# Substitutions in a minibinder directed at an IS605 OrfB family transposase

The target was an IS605 OrfB family transposase from Clostridia, possibly a single domain of it.

Target sequence: MQTVTLRVKLLKPNKGKLEKMSRMLESYRQACAWFLEQAEILNTTSRTRLNRETYQRARDLFDLNRGTLQCAMLKVLSAKRSSLSQSAGAKRPAHLSLRKQFR

Starting binder sequence: QYFVRIKSADFDFKNYELTATVDVSDALIAKLEKQGLDVRDELKRVLGARFQRSLREGSIDGVVIASPGYEFNYYNQ

Predicted complex (target, then binder):
């Protein structure tokens, strides 16, 4: 198995589609930060628990479909689990490092 | 098995450039090389086309920005 980094120049989409995608990506970024906040309040890395406690509120706050919100939850929980493992014995608390990643 | 695993991806809206870091199975590399294809160029074509479709539709391709370790099967066109 080889790891490669690819850089691909794409054709400019029409302006309306570009603006829509840009807004959705910004909303996604905001949703990730919000889910991180919720996961820290709940002190959990459980997808089932995070989803149960936050999903409907996320639907009310963000104009994102269910699949996209689920991706945001999974991304946040994966990063939170990884950050907790890496911060064992570190001086900086895991939640502060993690907030920088999603700001 | 022929697969590409997306480890990370980012899109630069200023320059319309997709940057993706991927793991490629040895079987896929061997297949493309036997076909006389440049592995990097073929992967750029496939990933570029997929993301370009998302731009044209105004949608987020969840597989591109999804959780780490997501795999998709490459199929030859």

All structures and changes in binding were predicted computationally, and none was confirmed by measurement.

Variant 1. For binding to the target, Leu32→Ile + Leu43→Ala + Val63→Phe was predicted to be beneficial. In binder helix 2, Ala43 settled against target Leu6, which Leu43 had only grazed. In helix 3, Phe63 reached target Met21, whereas Val63 had made no steady contact. Position 32 made none in either form. Closer hydrophobic packing probably helped, although no substitution was isolated. This variant became the parent, the best design so far and the basis for further changes.

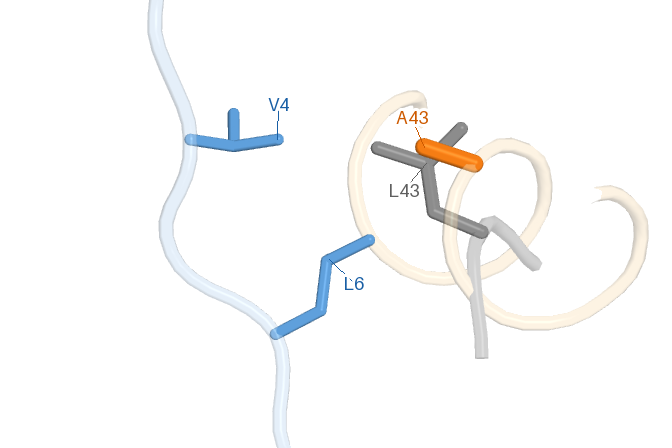
Leu43→Ala beside target Val4 and Leu6, with the old side chain gray, the new one orange and target residues blue. Here and below, any dashes link polar atoms that lie close in one sampled model; some don't hold up in repeat predictions, and the text doesn't count them.

Variant 2. Modelling of Val24→Ser + Arg56→Asp + Ile60→Ala indicated impaired binding. Binder Ile60 had lain against target Met21, Met24, Leu25 and Tyr28, and alanine retained only Met24 and Leu25. Ser24 preserved the backbone hydrogen bond to target Gln2, and position 56 remained marginal to target Lys17. Reduced hydrophobic coverage may have been costly in this setting. The parent was kept.

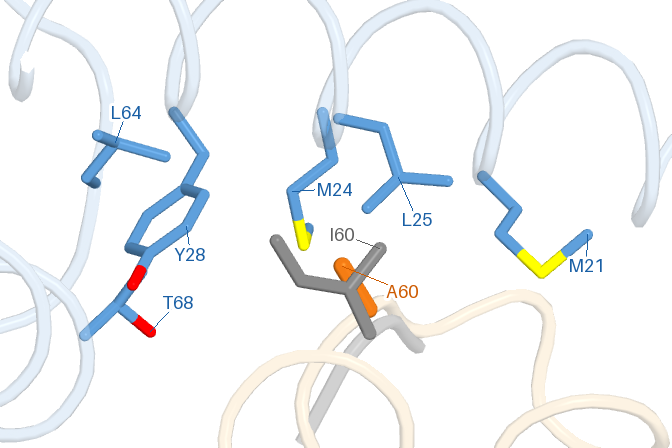
Ile60→Ala with target Met21, Met24, Leu25 and Tyr28.

Variant 3. The change Leu55→Phe + Arg56→Asp was computed to destabilize binding. Phe55, in binder helix 2, met the same target residues as leucine (Leu10, Pro13 and Met21), and Asp56 gained a backbone hydrogen bond with target Lys17. Binder Gln52 lost its packing against target Leu10, but the contacts gave no clear explanation. Asp56, shared with variant 2, was a possible cause. Neither substitution was retained.

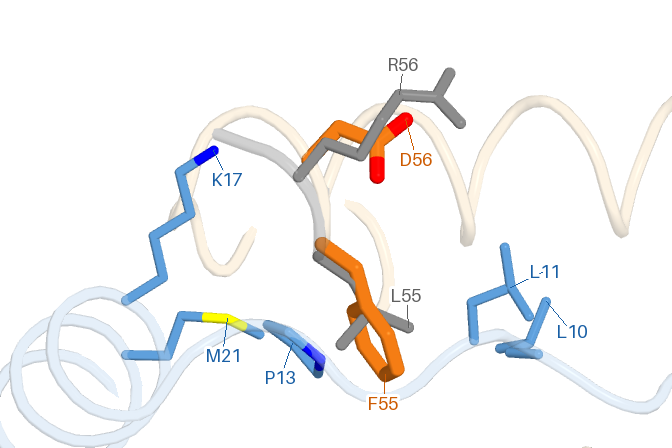
Leu55→Phe + Arg56→Asp with target Leu10, Pro13, Lys17 and Met21.

Variant 4. With Thr19→Ile + Val64→Ala, predicted binding suffered. Ile19, in binder strand 2, rested against target Arg7 more fully than threonine had. In helix 3, however, Val64 had spanned target Tyr28, Thr68 and Cys71, and alanine reached only Cys71. The smaller side chain plausibly left this patch underfilled. The parent was unchanged.

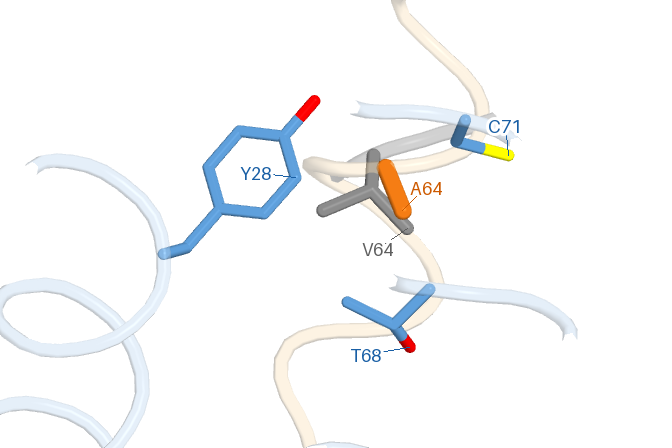
Val64→Ala with target Tyr28, Thr68 and Cys71.

Variant 5. When Val24→Ser + Ala43→Leu + Val64→Lys was introduced, the prediction was impaired binding. Restored Leu43 again only skimmed target Leu6, and two contacts gained in variant 1 disappeared: binder Val22 with target Leu6, and binder Ile29 with target Met1. Lys64 hydrogen-bonded to target Thr68 but left Tyr28, while Ser24 kept its backbone pairing. Looser hydrophobic packing may have outweighed the new bond. The variant was set aside.

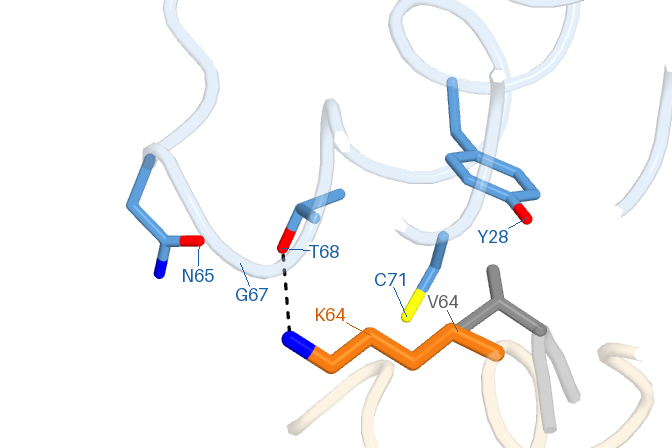
Val64→Lys with target Tyr28, Thr68 and Cys71.

Variant 6. For binding, Glu17→Val + Gln52→Asp + Val64→Ile was predicted to be about neutral. Val17 replaced a salt bridge to target Arg7 with nonpolar contact. The shorter Asp52 lost glutamine's hydrogen bond to the target Leu11 backbone and most of its packing. Ile64 held target Tyr28 and Cys71, while binder Asp61 gained a hydrogen bond to Thr68. Either the lost contacts mattered little here or the gains offset them. The parent was retained.

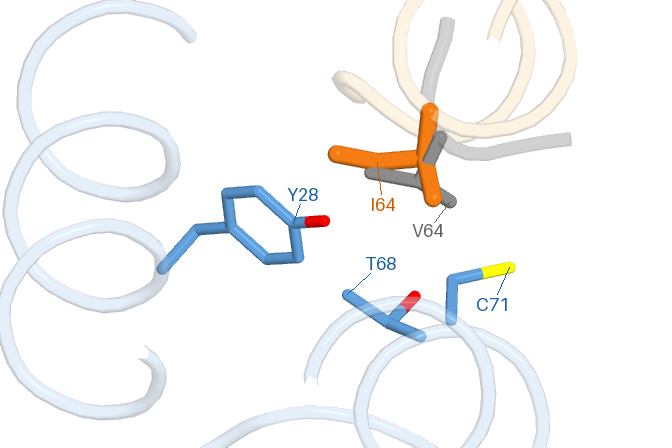
Val64→Ile with target Tyr28, Thr68 and Cys71.

Variant 7. Modelling of Ala20→Val alone indicated impaired binding. Valine, in binder strand 2, kept the backbone hydrogen bond to target Leu6 and added side-chain contact with it. Binder Arg40 also reached that leucine, but Val22 and Ala43 lost it, and Ile29 left target Met1. In this parent, the added bulk appeared to displace existing packing. It was not adopted.

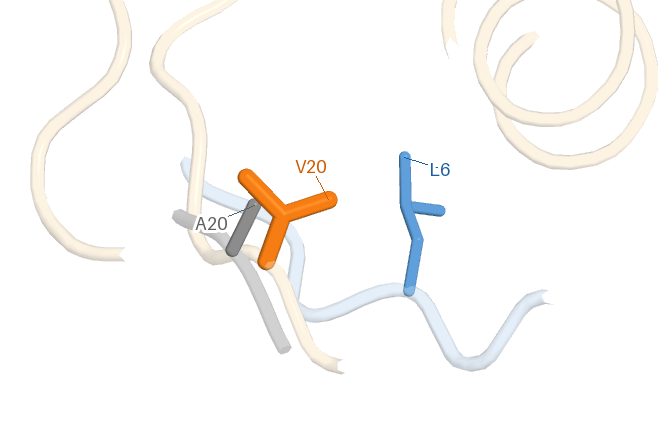
Ala20→Val beside target Leu6.

Variant 8. The single change Gly62→Phe was computed to stabilize binding. Neither residue, in binder helix 3, touched the target steadily. Nearby, binder Ile65 gained target Cys71 and Ile60 lost target Tyr28. These contacts did not explain the gain, although replacing flexible glycine might have steadied the helix. This variant became the parent.

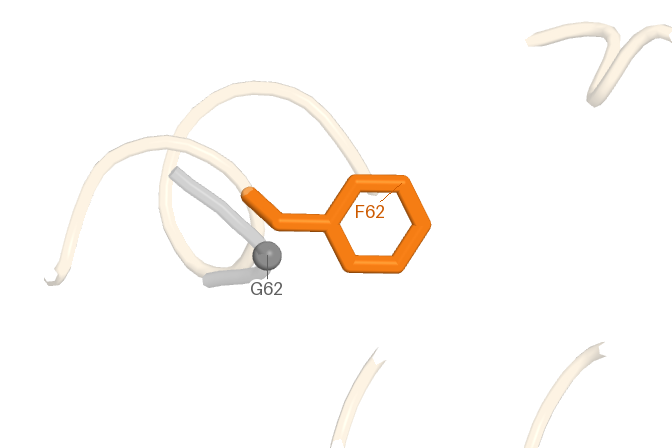
Gly62→Phe, with no target residue close enough to be drawn.

Variant 9. With Ala20→Val + Leu55→Phe + Ile60→Ala, predicted binding improved. Phe55 added target Leu11 to leucine's contacts with Leu10, Pro13 and Met21. Val20 kept only its backbone bond to target Leu6, and Ala60 largely withdrew from target Met21, Met24 and Leu25. Binder strand 1 engaged more widely: Ala9 formed a backbone hydrogen bond and Asp10 a salt bridge with target Lys75, while Phe11 reached target Leu25. Binder Glu17 lost its salt bridge to target Arg7. Each substitution had appeared in an unfavorable variant, so their value probably depended on one another or on Phe62, perhaps through a reseating of the binder. All three were carried forward.

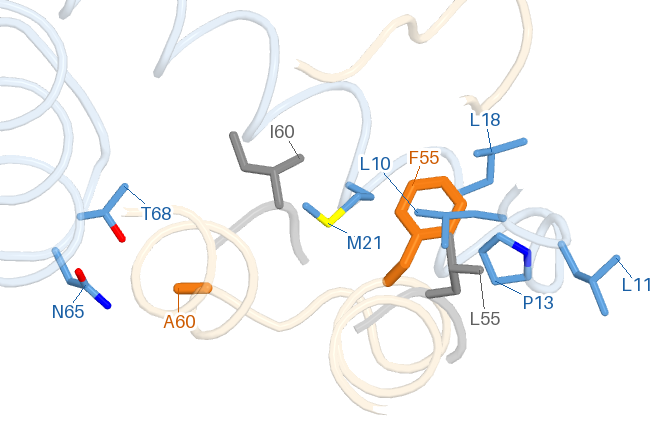
Leu55→Phe + Ile60→Ala with target Leu10, Leu11, Pro13, Met21 and Thr68.

Variant 10. When Gln52→Ile + Ser67→Ile was introduced, the prediction was severely impaired binding, and the binder could not be placed reliably. In the parent, Gln52 had contacted target Leu10 and Leu11 and hydrogen-bonded to the Leu11 backbone, which an isoleucine side chain cannot do. Variant 6 had tolerated losing that bond, however, so added bulk at loop residue Ser67, near target Cys71, was also suspect. The parent was kept.

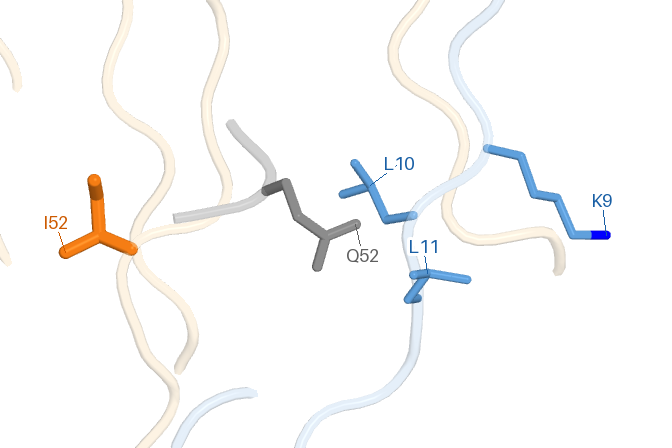
Gln52→Ile laid onto the parent's pose, with target Lys9, Leu10 and Leu11.

Variant 11. For binding, Thr21→His + Leu47→Phe + Ser67→Leu was predicted to be strongly detrimental. No dependable complex emerged, so the new contacts were unknown. Binder Thr21 had hydrogen-bonded to target Thr5, while Leu47 and Ser67 had lightly touched target Leu6 and Cys71, respectively. All three replacements were larger, suggesting crowding, and a bulky residue at 67 was shared with variant 10. None was retained.

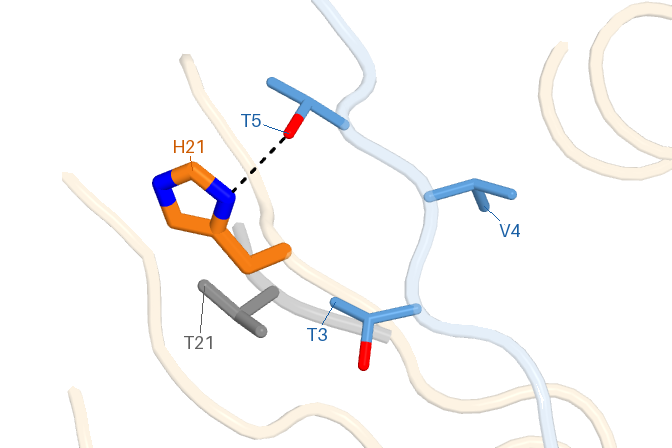
Thr21→His with target Thr3, Val4 and Thr5.

Variant 12. Modelling of Glu17→Gln + Phe62→Tyr indicated greatly impaired binding. In the current parent, binder Phe62 had come to lie against target Leu10 and Met21, whereas tyrosine only brushed Leu25. Gln17 loosened its contact with target Arg7, and binder strand 1 lost target Lys75 and Leu25. A hydroxyl may have been poorly accommodated in this hydrophobic site, although it was not tested alone. The parent was unchanged.

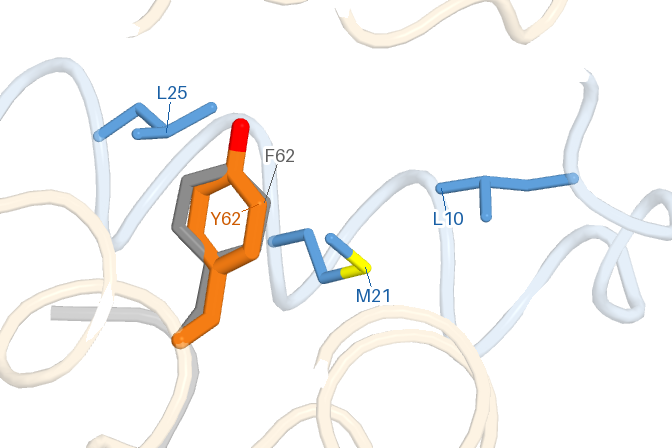
Phe62→Tyr with target Leu10, Met21 and Leu25.

Variant 13. The change Asp23→Asn + Phe55→Leu + Ser59→Tyr was computed to destabilize binding greatly. Asn23 preserved the contacts with target Met1 and Thr3. Leu55 gave up target Leu11 and Pro13, and Tyr59 lacked even serine's light contact with target Met21 and Met24. Binder strand 1 again lost target Lys75 and Leu25, suggesting that the arrangement reached in variant 9 had been undone. The variant was set aside.

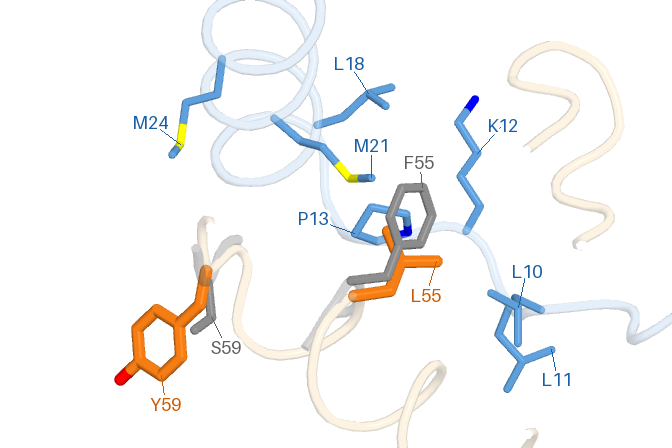
Phe55→Leu + Ser59→Tyr with target Leu10, Leu11, Pro13, Met21 and Met24.

Variant 14. With Asp10→Glu + Asn15→Tyr, predicted binding improved. Glu10 maintained the salt bridge to target Lys75, while loop residue Tyr15 exchanged a backbone hydrogen bond with target Lys9 for only a glancing contact. Binder Glu17 regained its salt bridge to target Arg7, Phe62 added target Leu25, and Tyr16 replaced Phe13 against target Leu18. The longer glutamate may have eased the fit, but the substitutions were not separated. This variant became the parent.

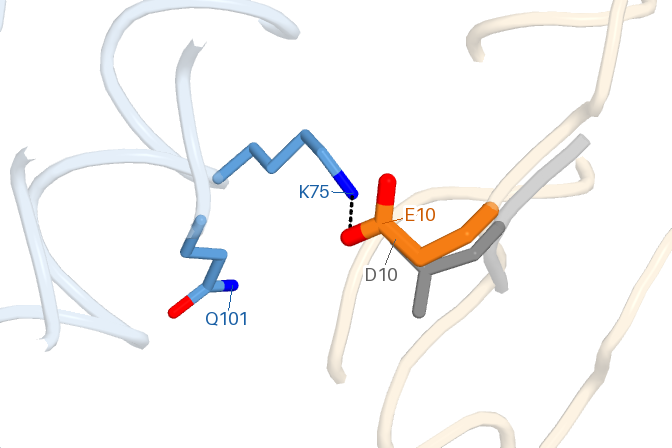
Asp10→Glu with target Lys75 and Gln101.

Variant 15. When Glu10→Gly + Val22→Leu was introduced, the prediction was severely impaired binding, with no trustworthy placement of the binder. Glycine removed the charge that had paired with target Lys75. Val22 had been backbone-bonded to target Val4, and leucine suits a strand less well than β-branched valine. Either change could have been responsible. The parent was kept.

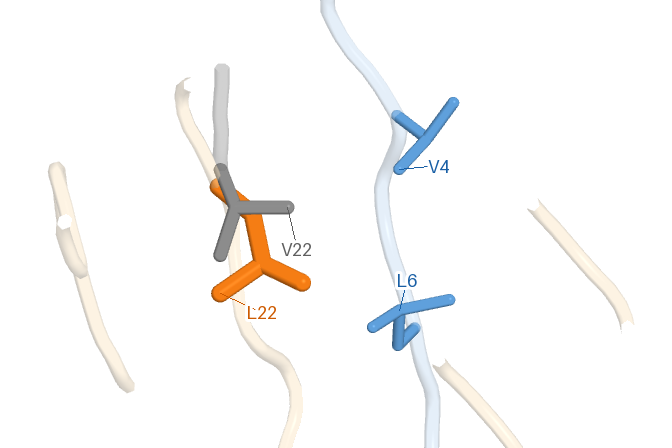
Val22→Leu laid onto the parent's pose, with target Val4 and Leu6.

Variant 16. For binding, Leu18→Gln + Ser59→Lys + Ala60→Val was predicted to be strongly detrimental, and the binding mode was left unresolved. Binder Leu18 had paired with target Val8 through the backbone, and a polar side chain may have unsettled that strand. Ser59 and Ala60 had sat at the fringe of target Met24, where larger residues might have crowded this parent's interface. None was adopted.

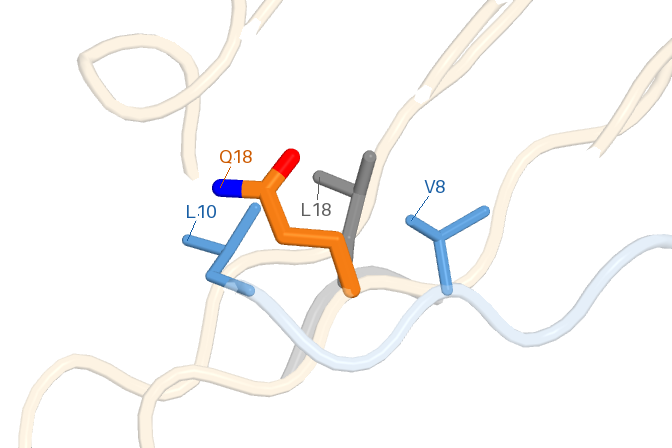
Leu18→Gln with target Val8 and Leu10.

The best design overall was variant 14, which combined the substitutions of variants 1, 8, 9 and 14. It was predicted to bind far better than the starting design, with a confidently modelled interface.

Final binder sequence: QYFVRIKSAEFDFKYYELTVTVDVSDALIAKIEKQGLDVRDEAKRVLGARFQRSFREGSADFFVIASPGYEFNYYNQ

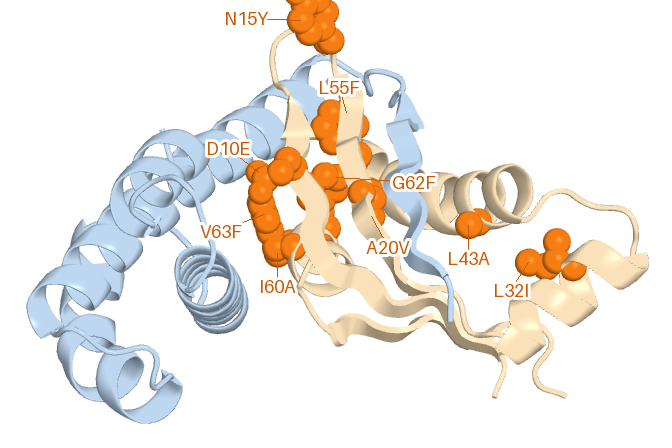
The final complex, with the target pale blue, the binder pale orange and side chains differing from the start shown as orange spheres.

The predictions favored a binder that paired with the target's N-terminal strand. Binder residues 16, 18, 20, 22 and 24 formed backbone hydrogen bonds with target Leu10, Val8, Leu6, Val4 and Gln2, respectively, and all five had hydrophobic or aromatic side chains. Short polar residues at binder 21 and 23 bonded to target Thr5 and Thr3, and binder Gln52 to the Leu11 backbone.

The favored designs also covered the target's hydrophobic surface with phenylalanine. Binder Phe55 and Phe62 shared target Leu10 and Met21, while Phe63 extended across Met21, Met24, Leu25, Tyr28, Thr68 and Cys71. Alanine at binder 43 and 60 accompanied this fit, and glutamates at 10 and 17 complemented target Lys75 and Arg7.

The predictions disfavored variants with bulky residues at binder 59 or 67, polar residues at 18 or 24, aspartate at 56, tyrosine at 62, glycine at 10, leucine at 22, or alanine or lysine at 64. Each was tested only in combination, so these remained cautions. Side-chain size appeared best judged in context, since Val20, Phe55 and Ala60 were favored only when introduced together into a parent bearing Phe62.